The target is the bacterial flagellar protein FliT: MIGLLASLLDTYATIDTITETLIDALEQNRFELVDDLVDQRADLIELAGVSLKSLGDVSPEPLPNEVSDALTHLISRDQRLRALIVSAVQANDNQLAQVRGSRARLGSYQVHNPDVPELVDRRG

The starting design is a 66-residue minibinder: NESEAYEAAIEELRKEAQELQKRFEEFKKEAEDEEEDADEVLIMEAAFTLSYTIILLKIFRLAMKL

Predicted starting complex, target first:
Amino acid sequence: MIGLLASLLDTYATIDTITETLIDALEQNRFELVDDLVDQRADLIELAGVSLKSLGDVSPEPLPNEVSDALTHLISRDQRLRALIVSAVQANDNQLAQVRGSRARLGSYQVHNPDVPELVDRRG
Amino acid sequence: NESEAYEAAIEELRKEAQELQKRFEEFKKEAEDEEEDADEVLIMEAAFTLSYTIILLKIFRLAMKL
């Protein structure tokens, strides 16, 4: 029988698989895969949020260890994905700036030192 | 023109990311003051982290079309 917990964990596992695929694609400069997977990943993350809320509504006890482990893992993998995205956007903006004389816009997101744990924080 | 539309969409996404970051900073301050339990902090950290990266991926997708 598939319960709310099992469904949630399956969704987290699928998000992680897509995240790994995105990481691999960005590392190999295969950017066409990113376009295919962006919406899939976003939809699954939204579904996971709904499922987690439903689980908490039915069972307001502490998070099962499997859920907290999955969340911790997703946060860690997301940090690497984010670093690769920022680098790829910066490289693209630098090329456009050379052709058009325009300056990169995304770089300003990365420069800030957010208090969000484990975000890539590069001063300069 | 098409290039200007992509740039406008990217700017809207940048504003969305900034707003999300601001809300998370407010949450962290409130959580610290209220001694929120670790599960609630983890859930909110995950929600912010994953949502922020969604926005960055959308920006990247649009940027590659320029």
């Amino acid at each position: 029988m598939i319960g709310l917990l099992a469904s949630l964990l399956d969704t987290y596992a699928t998000i992680d698989t897509i995240t790994e695929t995105l990481i691999d694609a960005l590392e190999q400069n295969r950017f066409e895969l990113v376009d295919d997977l962006v919406d899939q990943r976003a939809d699954l993350i939204e579904l996971a949020g709904v499922s987690l809320k439903s689980l908490g509504d039915v069972s307001p006890e502490p998070l099962p260890n499997e859920v907290s482990d999955a969340l911790t893992h997703l946060i860690s993998r997301d940090q690497r994905l984010r670093a690769l995205i920022v680098s790829a956007v910066q490289a693209n903006d630098n090329q456009l700036a050379q052709v058009r004389g325009s300056r990169a816009r995304l770089g300003s997101y990365q420069v800030h030192n957010p208090d969000v744990p484990e975000l890539v924080d590069r001063r300069g | 023109n098409e290039s200007e539309a992509y740039e406008a969409a990217i700017e809207e996404l940048r504003k969305e990311a900034q707003e999300l970051q601001k809300r998370f900073e407010e949450f962290k301050k409130e959580a610290e003051d209220e001694e929120e339990d670790a599960d609630e902090v983890l859930i909110m950290e995950a929600a912010f982290t994953l949502s922020y990266t969604i926005i960055l991926l959308k920006i990247f997708r649009l940027a590659m079309k320029l």

The binder lays its second helix along a largely helical site. Target L52, L63, L71 and I75 form a nonpolar patch at one end, and L26, F31, I85 and V89 form another at the opposite end. Charged target residues, including D35, D39, D78 and R82, line the way. All structures and changes in binding described here are computed rather than measured. Each variant is made from, and compared with, the best design so far, called the template.

## Variant 1: T53V+I54T

The predicted verdict on T53V+I54T is improved binding. Binder V53 gives up threonine's hydrogen bond to target D78 but still rests against D78 and L81. Binder T54 trades contact with target I45 for a hydrogen bond to R41. The binder also shifts, and neither mutation can be credited alone. This variant becomes the template.

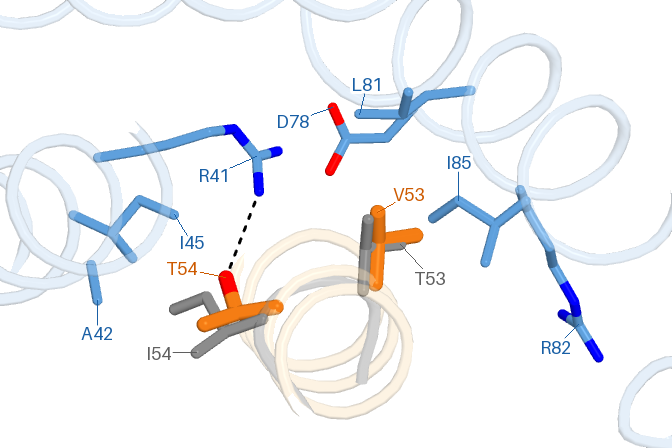
T53V+I54T near target R41, A42, D78 and L81, with old side chains gray, new ones orange and target residues blue. Here and below, any dashes link polar atoms that lie close in one sampled model; some don't hold up in repeat predictions, and the text doesn't count them.

## Variant 2: K15E+K58R

When K15E+K58R is applied, binding should persist essentially unchanged. Binder position 15 has no lasting target contact in either form. Binder R58 adds a salt bridge to target D39, to no evident benefit, and the template stays.

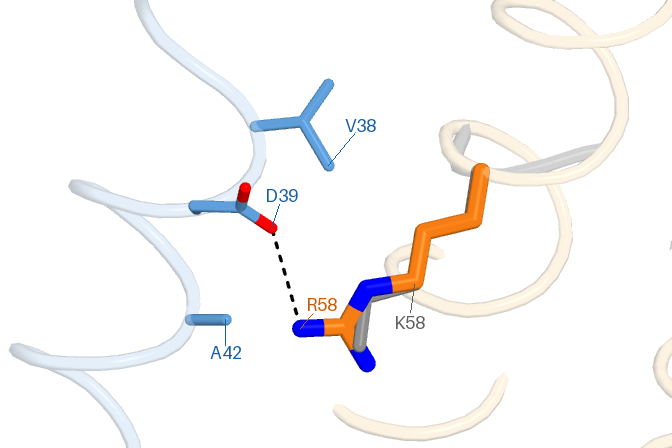
K58R beside target V38, D39 and A42.

## Variant 3: Y52A+F60M

With Y52A+F60M, modelled binding holds steady. Binder A52 scarcely reaches target R82, where tyrosine had rested. Binder M60 keeps most of the ring's nonpolar neighbors, exchanging target A88 for I85, which suggests that this patch does not require an aromatic residue. Neither mutation is kept.

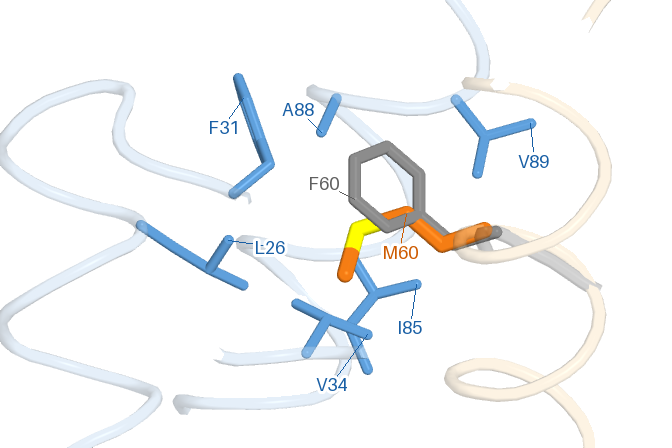
F60M among target L26, F31, V34, I85 and V89.

## Variant 4: L56G+R61Q

With L56G+R61Q, the binder is expected to hold the target much as before. Glycine nearly abandons target I85, while glutamine replaces salt bridges to target D35 and D39 with a hydrogen bond to D35. The binder moves, and the contacts do not explain why these losses are tolerated. The template stands.

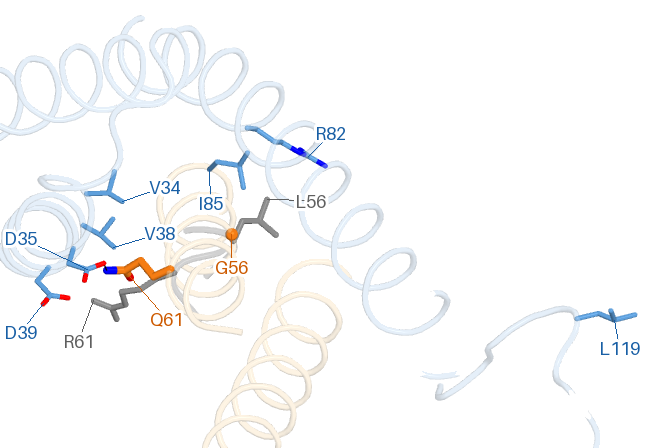
L56G+R61Q near target D35, V38, D39 and I85.

## Variant 5: L42Y+E45W

L42Y+E45W brings a large predicted impairment. Binder Y42 gains hydrogen bonds to target S68 and T72, and W45 reaches target V116 and V120. However, the binder shifts and its L50 leaves target D78. The added bulk may prevent the helix from seating well, and the pair is dropped.

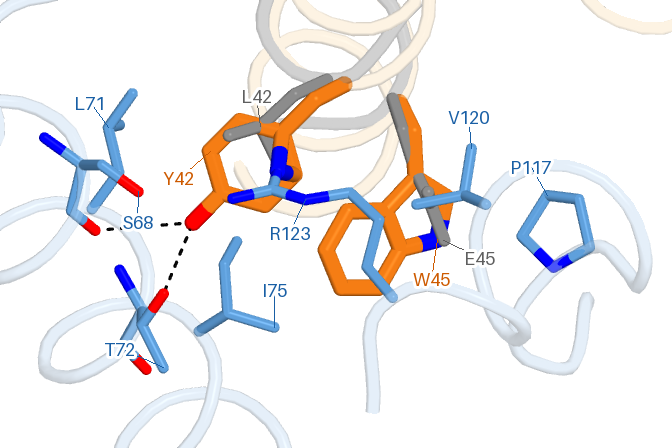
L42Y+E45W near target S68, T72, I75 and V120, with the old binder laid onto the new pose.

## Variant 6: L57F+M64N

The L57F+M64N variant is predicted to bind less strongly. Binder F57 reaches additional nonpolar residues, while N64 exchanges packing against target F31 for a hydrogen bond to N92. The binder shifts, and its T54 loses the bond to target R41. Either crowding by the ring or the loss of methionine could be responsible. Both are discarded.

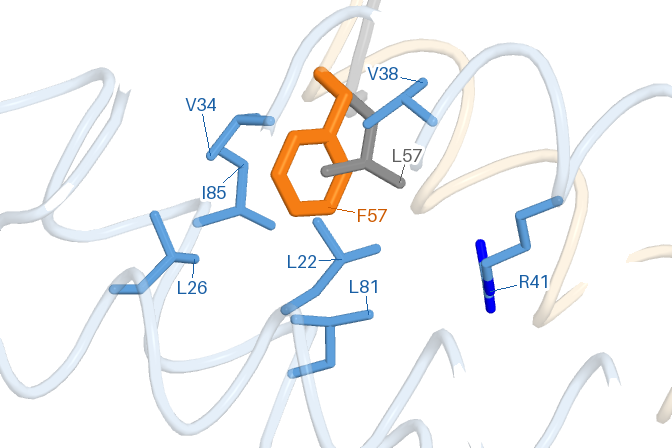
L57F among target L22, L26, V34, V38, L81 and I85.

## Variant 7: L50N+Y52Q

For L50N+Y52Q, the computed verdict is worsened binding. Binder N50 retains target I45 but loses L74 and D78, and Q52 hydrogen-bonds to target R82 instead of packing against it. The polar amides probably compensate poorly for the lost packing. The template is unchanged.

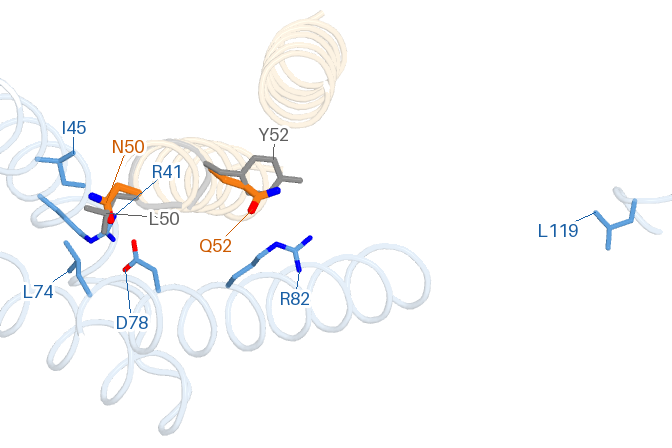
L50N+Y52Q near target I45, L74, D78 and R82.

## Variant 8: D37R+L42S

When D37R+L42S is applied, binding is expected to weaken. The binder's loop mutation removes a negative charge close to target E61, which ought to help. Serine, however, loses leucine's contacts with target S68 and L71, plausibly the greater effect. Neither is retained.

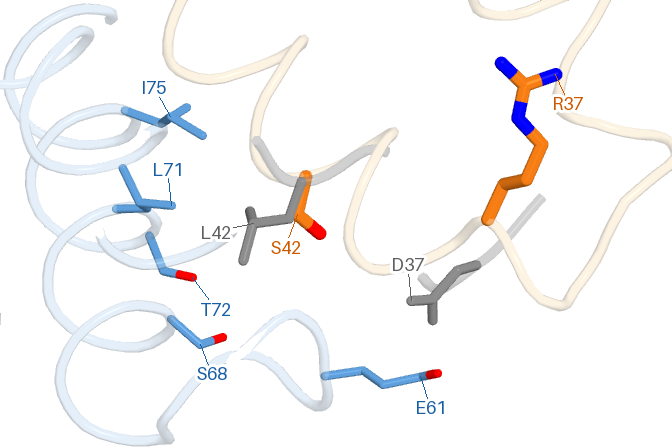
D37R+L42S near target E61, S68, L71 and I75.

## Variant 9: L56I+A63S

Modelled binding stays level with L56I+A63S. Binder I56 keeps target I85 and adds R82, while position 63 only grazes target N92 in either form. These conservative mutations are not carried forward.

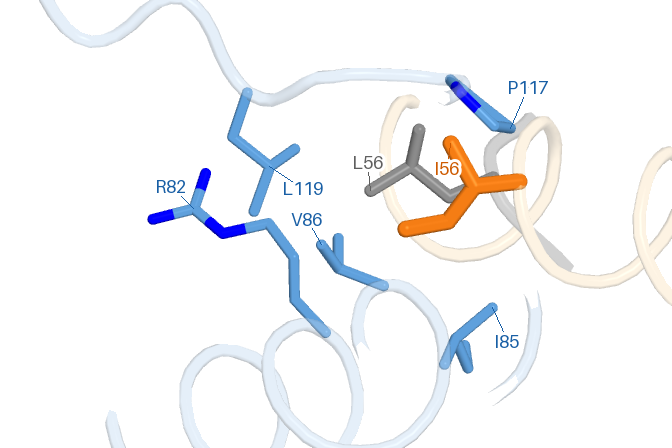
L56I beside target R82, I85 and V86.

## Variant 10: L42F+K58R

With L42F+K58R, the binder is expected to bind less avidly. Binder F42 adds target L63 and I75, but E45 and L50 lose their respective contacts with target I75 and D78. Binder R58 again pairs with target D39. Since K58R is tolerated in variant 2, the bulky ring is the likelier cause. The template remains.

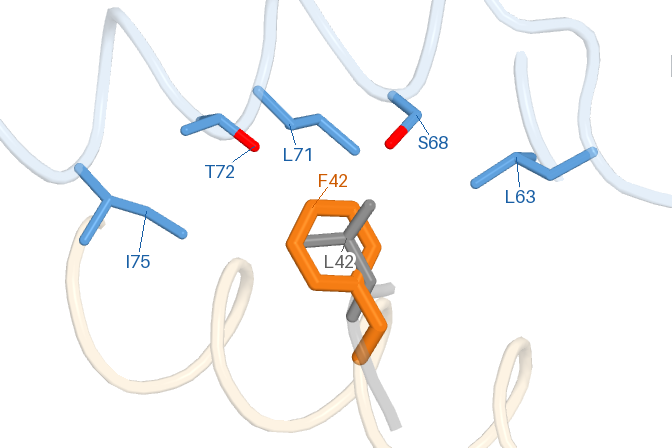
L42F among target L63, S68, L71 and I75.

## Variant 11: I43L+L50F

I43L+L50F is a predicted wash. Binder L43 loses target L52, while F50 keeps target I45 and L74 and trades D78 for L71 and I75. Gains and losses in packing may cancel, and the pair is set aside.

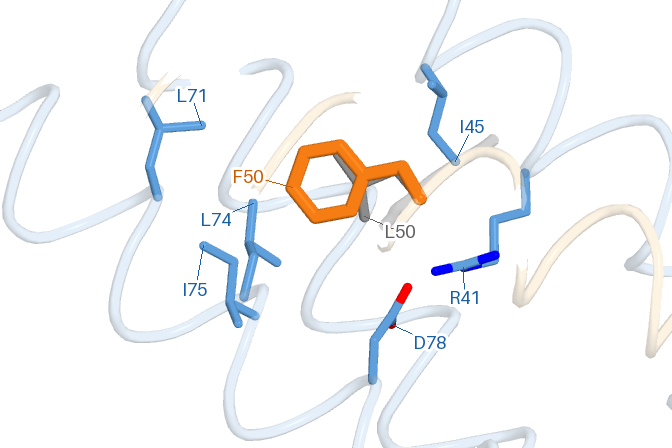
L50F among target I45, L71, L74 and I75.

## Variant 12: L42A+F60N

The L42A+F60N variant is predicted to bind far less strongly. Alanine falls short of target S68 and L71. Asparagine touches target I85 and hydrogen-bonds to N92, but leaves L26, F31, V34, A88 and V89. Stripping nonpolar contact from both ends of the helix probably explains the large loss. Both mutations are dropped.

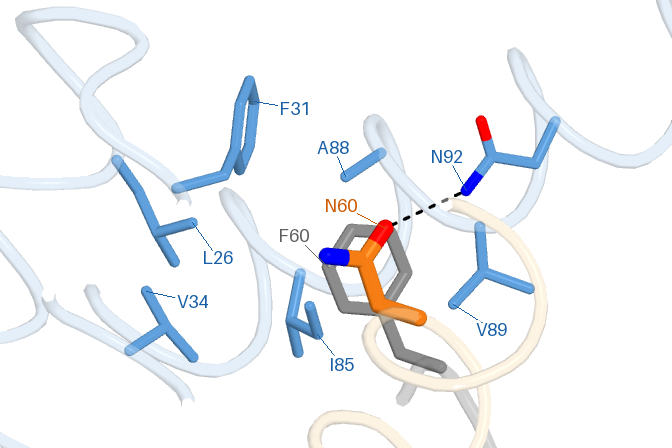
F60N near target L26, F31, I85, V89 and N92.

## Variant 13: E40D+F60L

The computed verdict on E40D+F60L is improved binding. Binder position 40 makes no persistent target contact before or after. Binder L60 keeps target L26, A88 and V89, releases F31 and V34, and gains I85. Leucine may fit this patch more comfortably, although no variant separates the two mutations. This becomes the template.

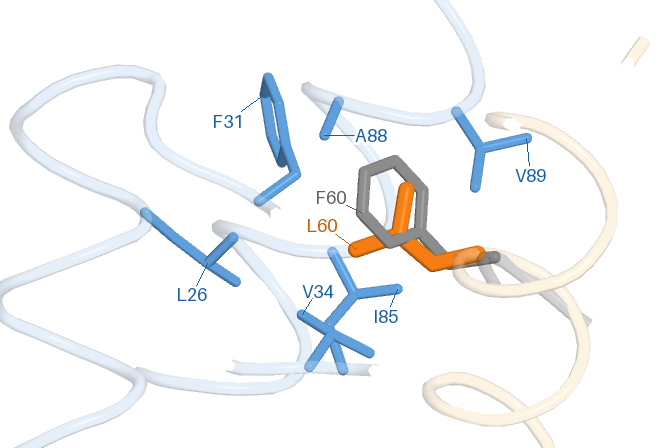
F60L among target L26, F31, I85, A88 and V89.

## Variant 14: E7Y+M64L

When E7Y+M64L is applied, predicted binding remains about the same. Binder position 7 loses its salt bridge to target R100, and L64 keeps target F31 but loses N92. Neither lost contact appears essential. The template is retained.

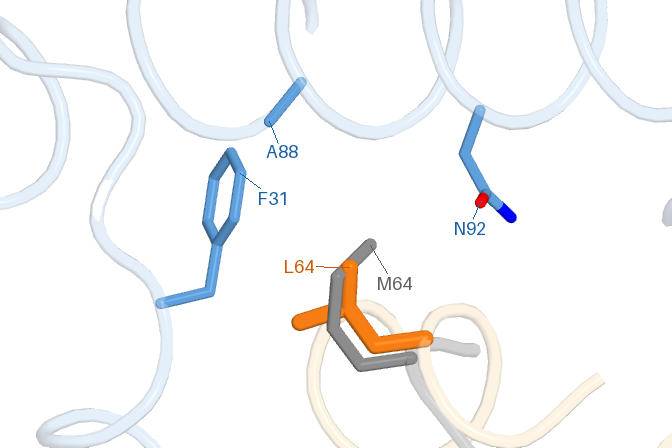
M64L beside target F31, A88 and N92.

## Variant 15: V53W+L60I

With V53W+L60I, modelled binding drops sharply. Despite its size, binder W53 keeps only target D78, losing L81 and R82, while I60 loses target L26 and A88. The binder shifts, perhaps because tryptophan cannot fit where valine sits, though isoleucine's different branching may contribute. The pair is discarded.

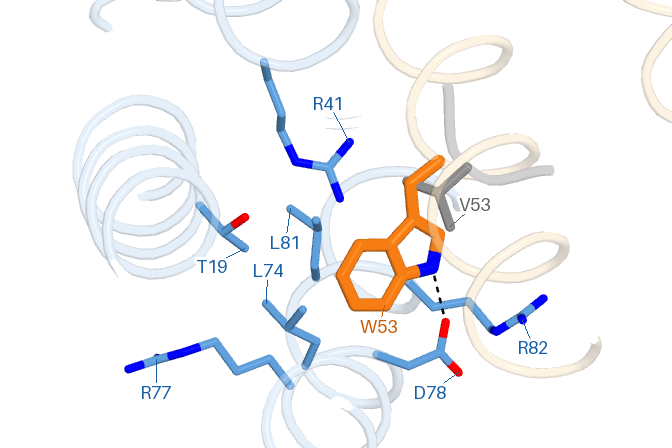
V53W near target D78, L81 and R82.

## Variant 16: Q21E+K58R

With Q21E+K58R, the binder is expected to bind much as before. Binder E21 brushes target R82, where glutamine had no regular partner. Binder R58 replaces a glancing contact with target V38 by a salt bridge to D39, which may only repay the cost of shedding water. Neither is adopted.

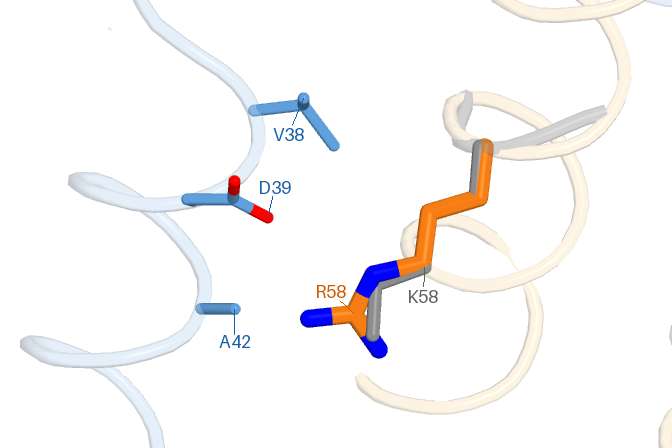
K58R near target V38, D39 and A42.

## Variant 17: K58R+A63K

K58R+A63K is computed to be a wash. Binder R58 pairs with target D39, while K63 exchanges a backbone hydrogen bond to target N92 for contact with V89 and a salt bridge to D93. Extra charge pairs again seem to offer little, and the template stands.

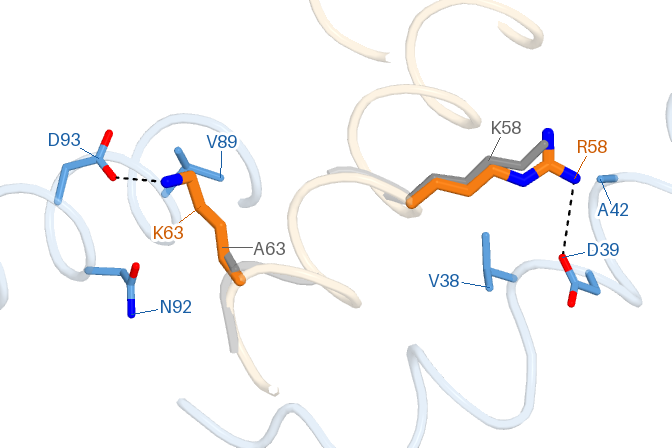
K58R+A63K near target D39, V89, N92 and D93.

## Variant 18: L42Y+I43L

The L42Y+I43L variant is predicted to bind less strongly. Binder L43 preserves contact with target L52 and L63, and Y42 again hydrogen-bonds to target S68 and T72. Yet binder E45 loses target I75, as in variant 10, suggesting that a ring at 42 disturbs neighboring packing. Neither mutation is kept.

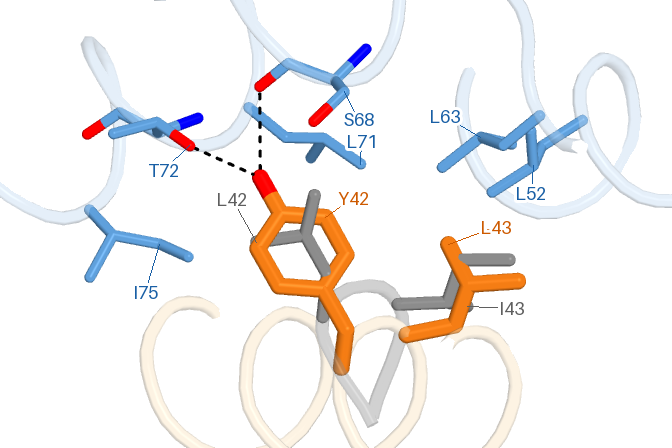
L42Y+I43L near target L52, L63, S68, T72 and I75.

## The resulting design

The best design carries E40D+T53V+I54T+F60L and is predicted to bind better than the start: NESEAYEAAIEELRKEAQELQKRFEEFKKEAEDEEEDADDVLIMEAAFTLSYVTILLKILRLAMKL

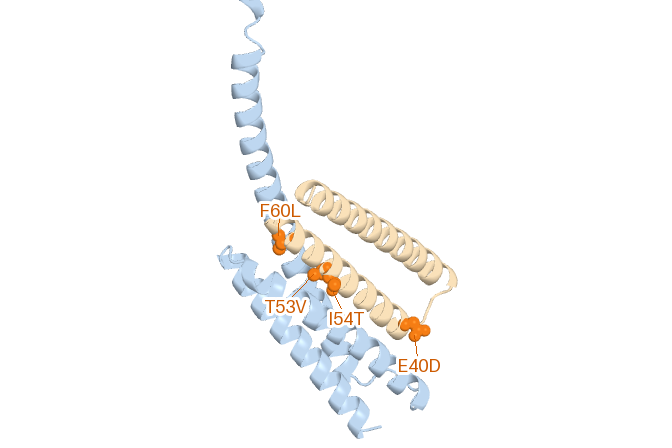
The final complex, with the target pale blue, the binder pale orange and side chains that differ from the start as orange spheres.

Against FliT, the predictions favor a helix whose interface is carried by moderately sized nonpolar side chains. Binder L42 meets target S68 and L71 at one end, and binder L60 meets target L26, I85, A88 and V89 at the other. Between them, the favored binder residues are a nonpolar one at 50, leucine at 57, and compact V53 together with T54, whose hydrogen bond reaches target R41. Binder positions 56, 58 and 63 appear more tolerant, and added salt bridges bring no clear predicted gain.

The predictions disfavor small or aromatic residues at binder position 42, tryptophan at 53, phenylalanine at 57, and asparagine at 50 or 60, although each lesson is inferred from paired mutations. Overall, they favor side chains that fit the nonpolar patches without displacing the helix, even where a larger residue would touch more of the target.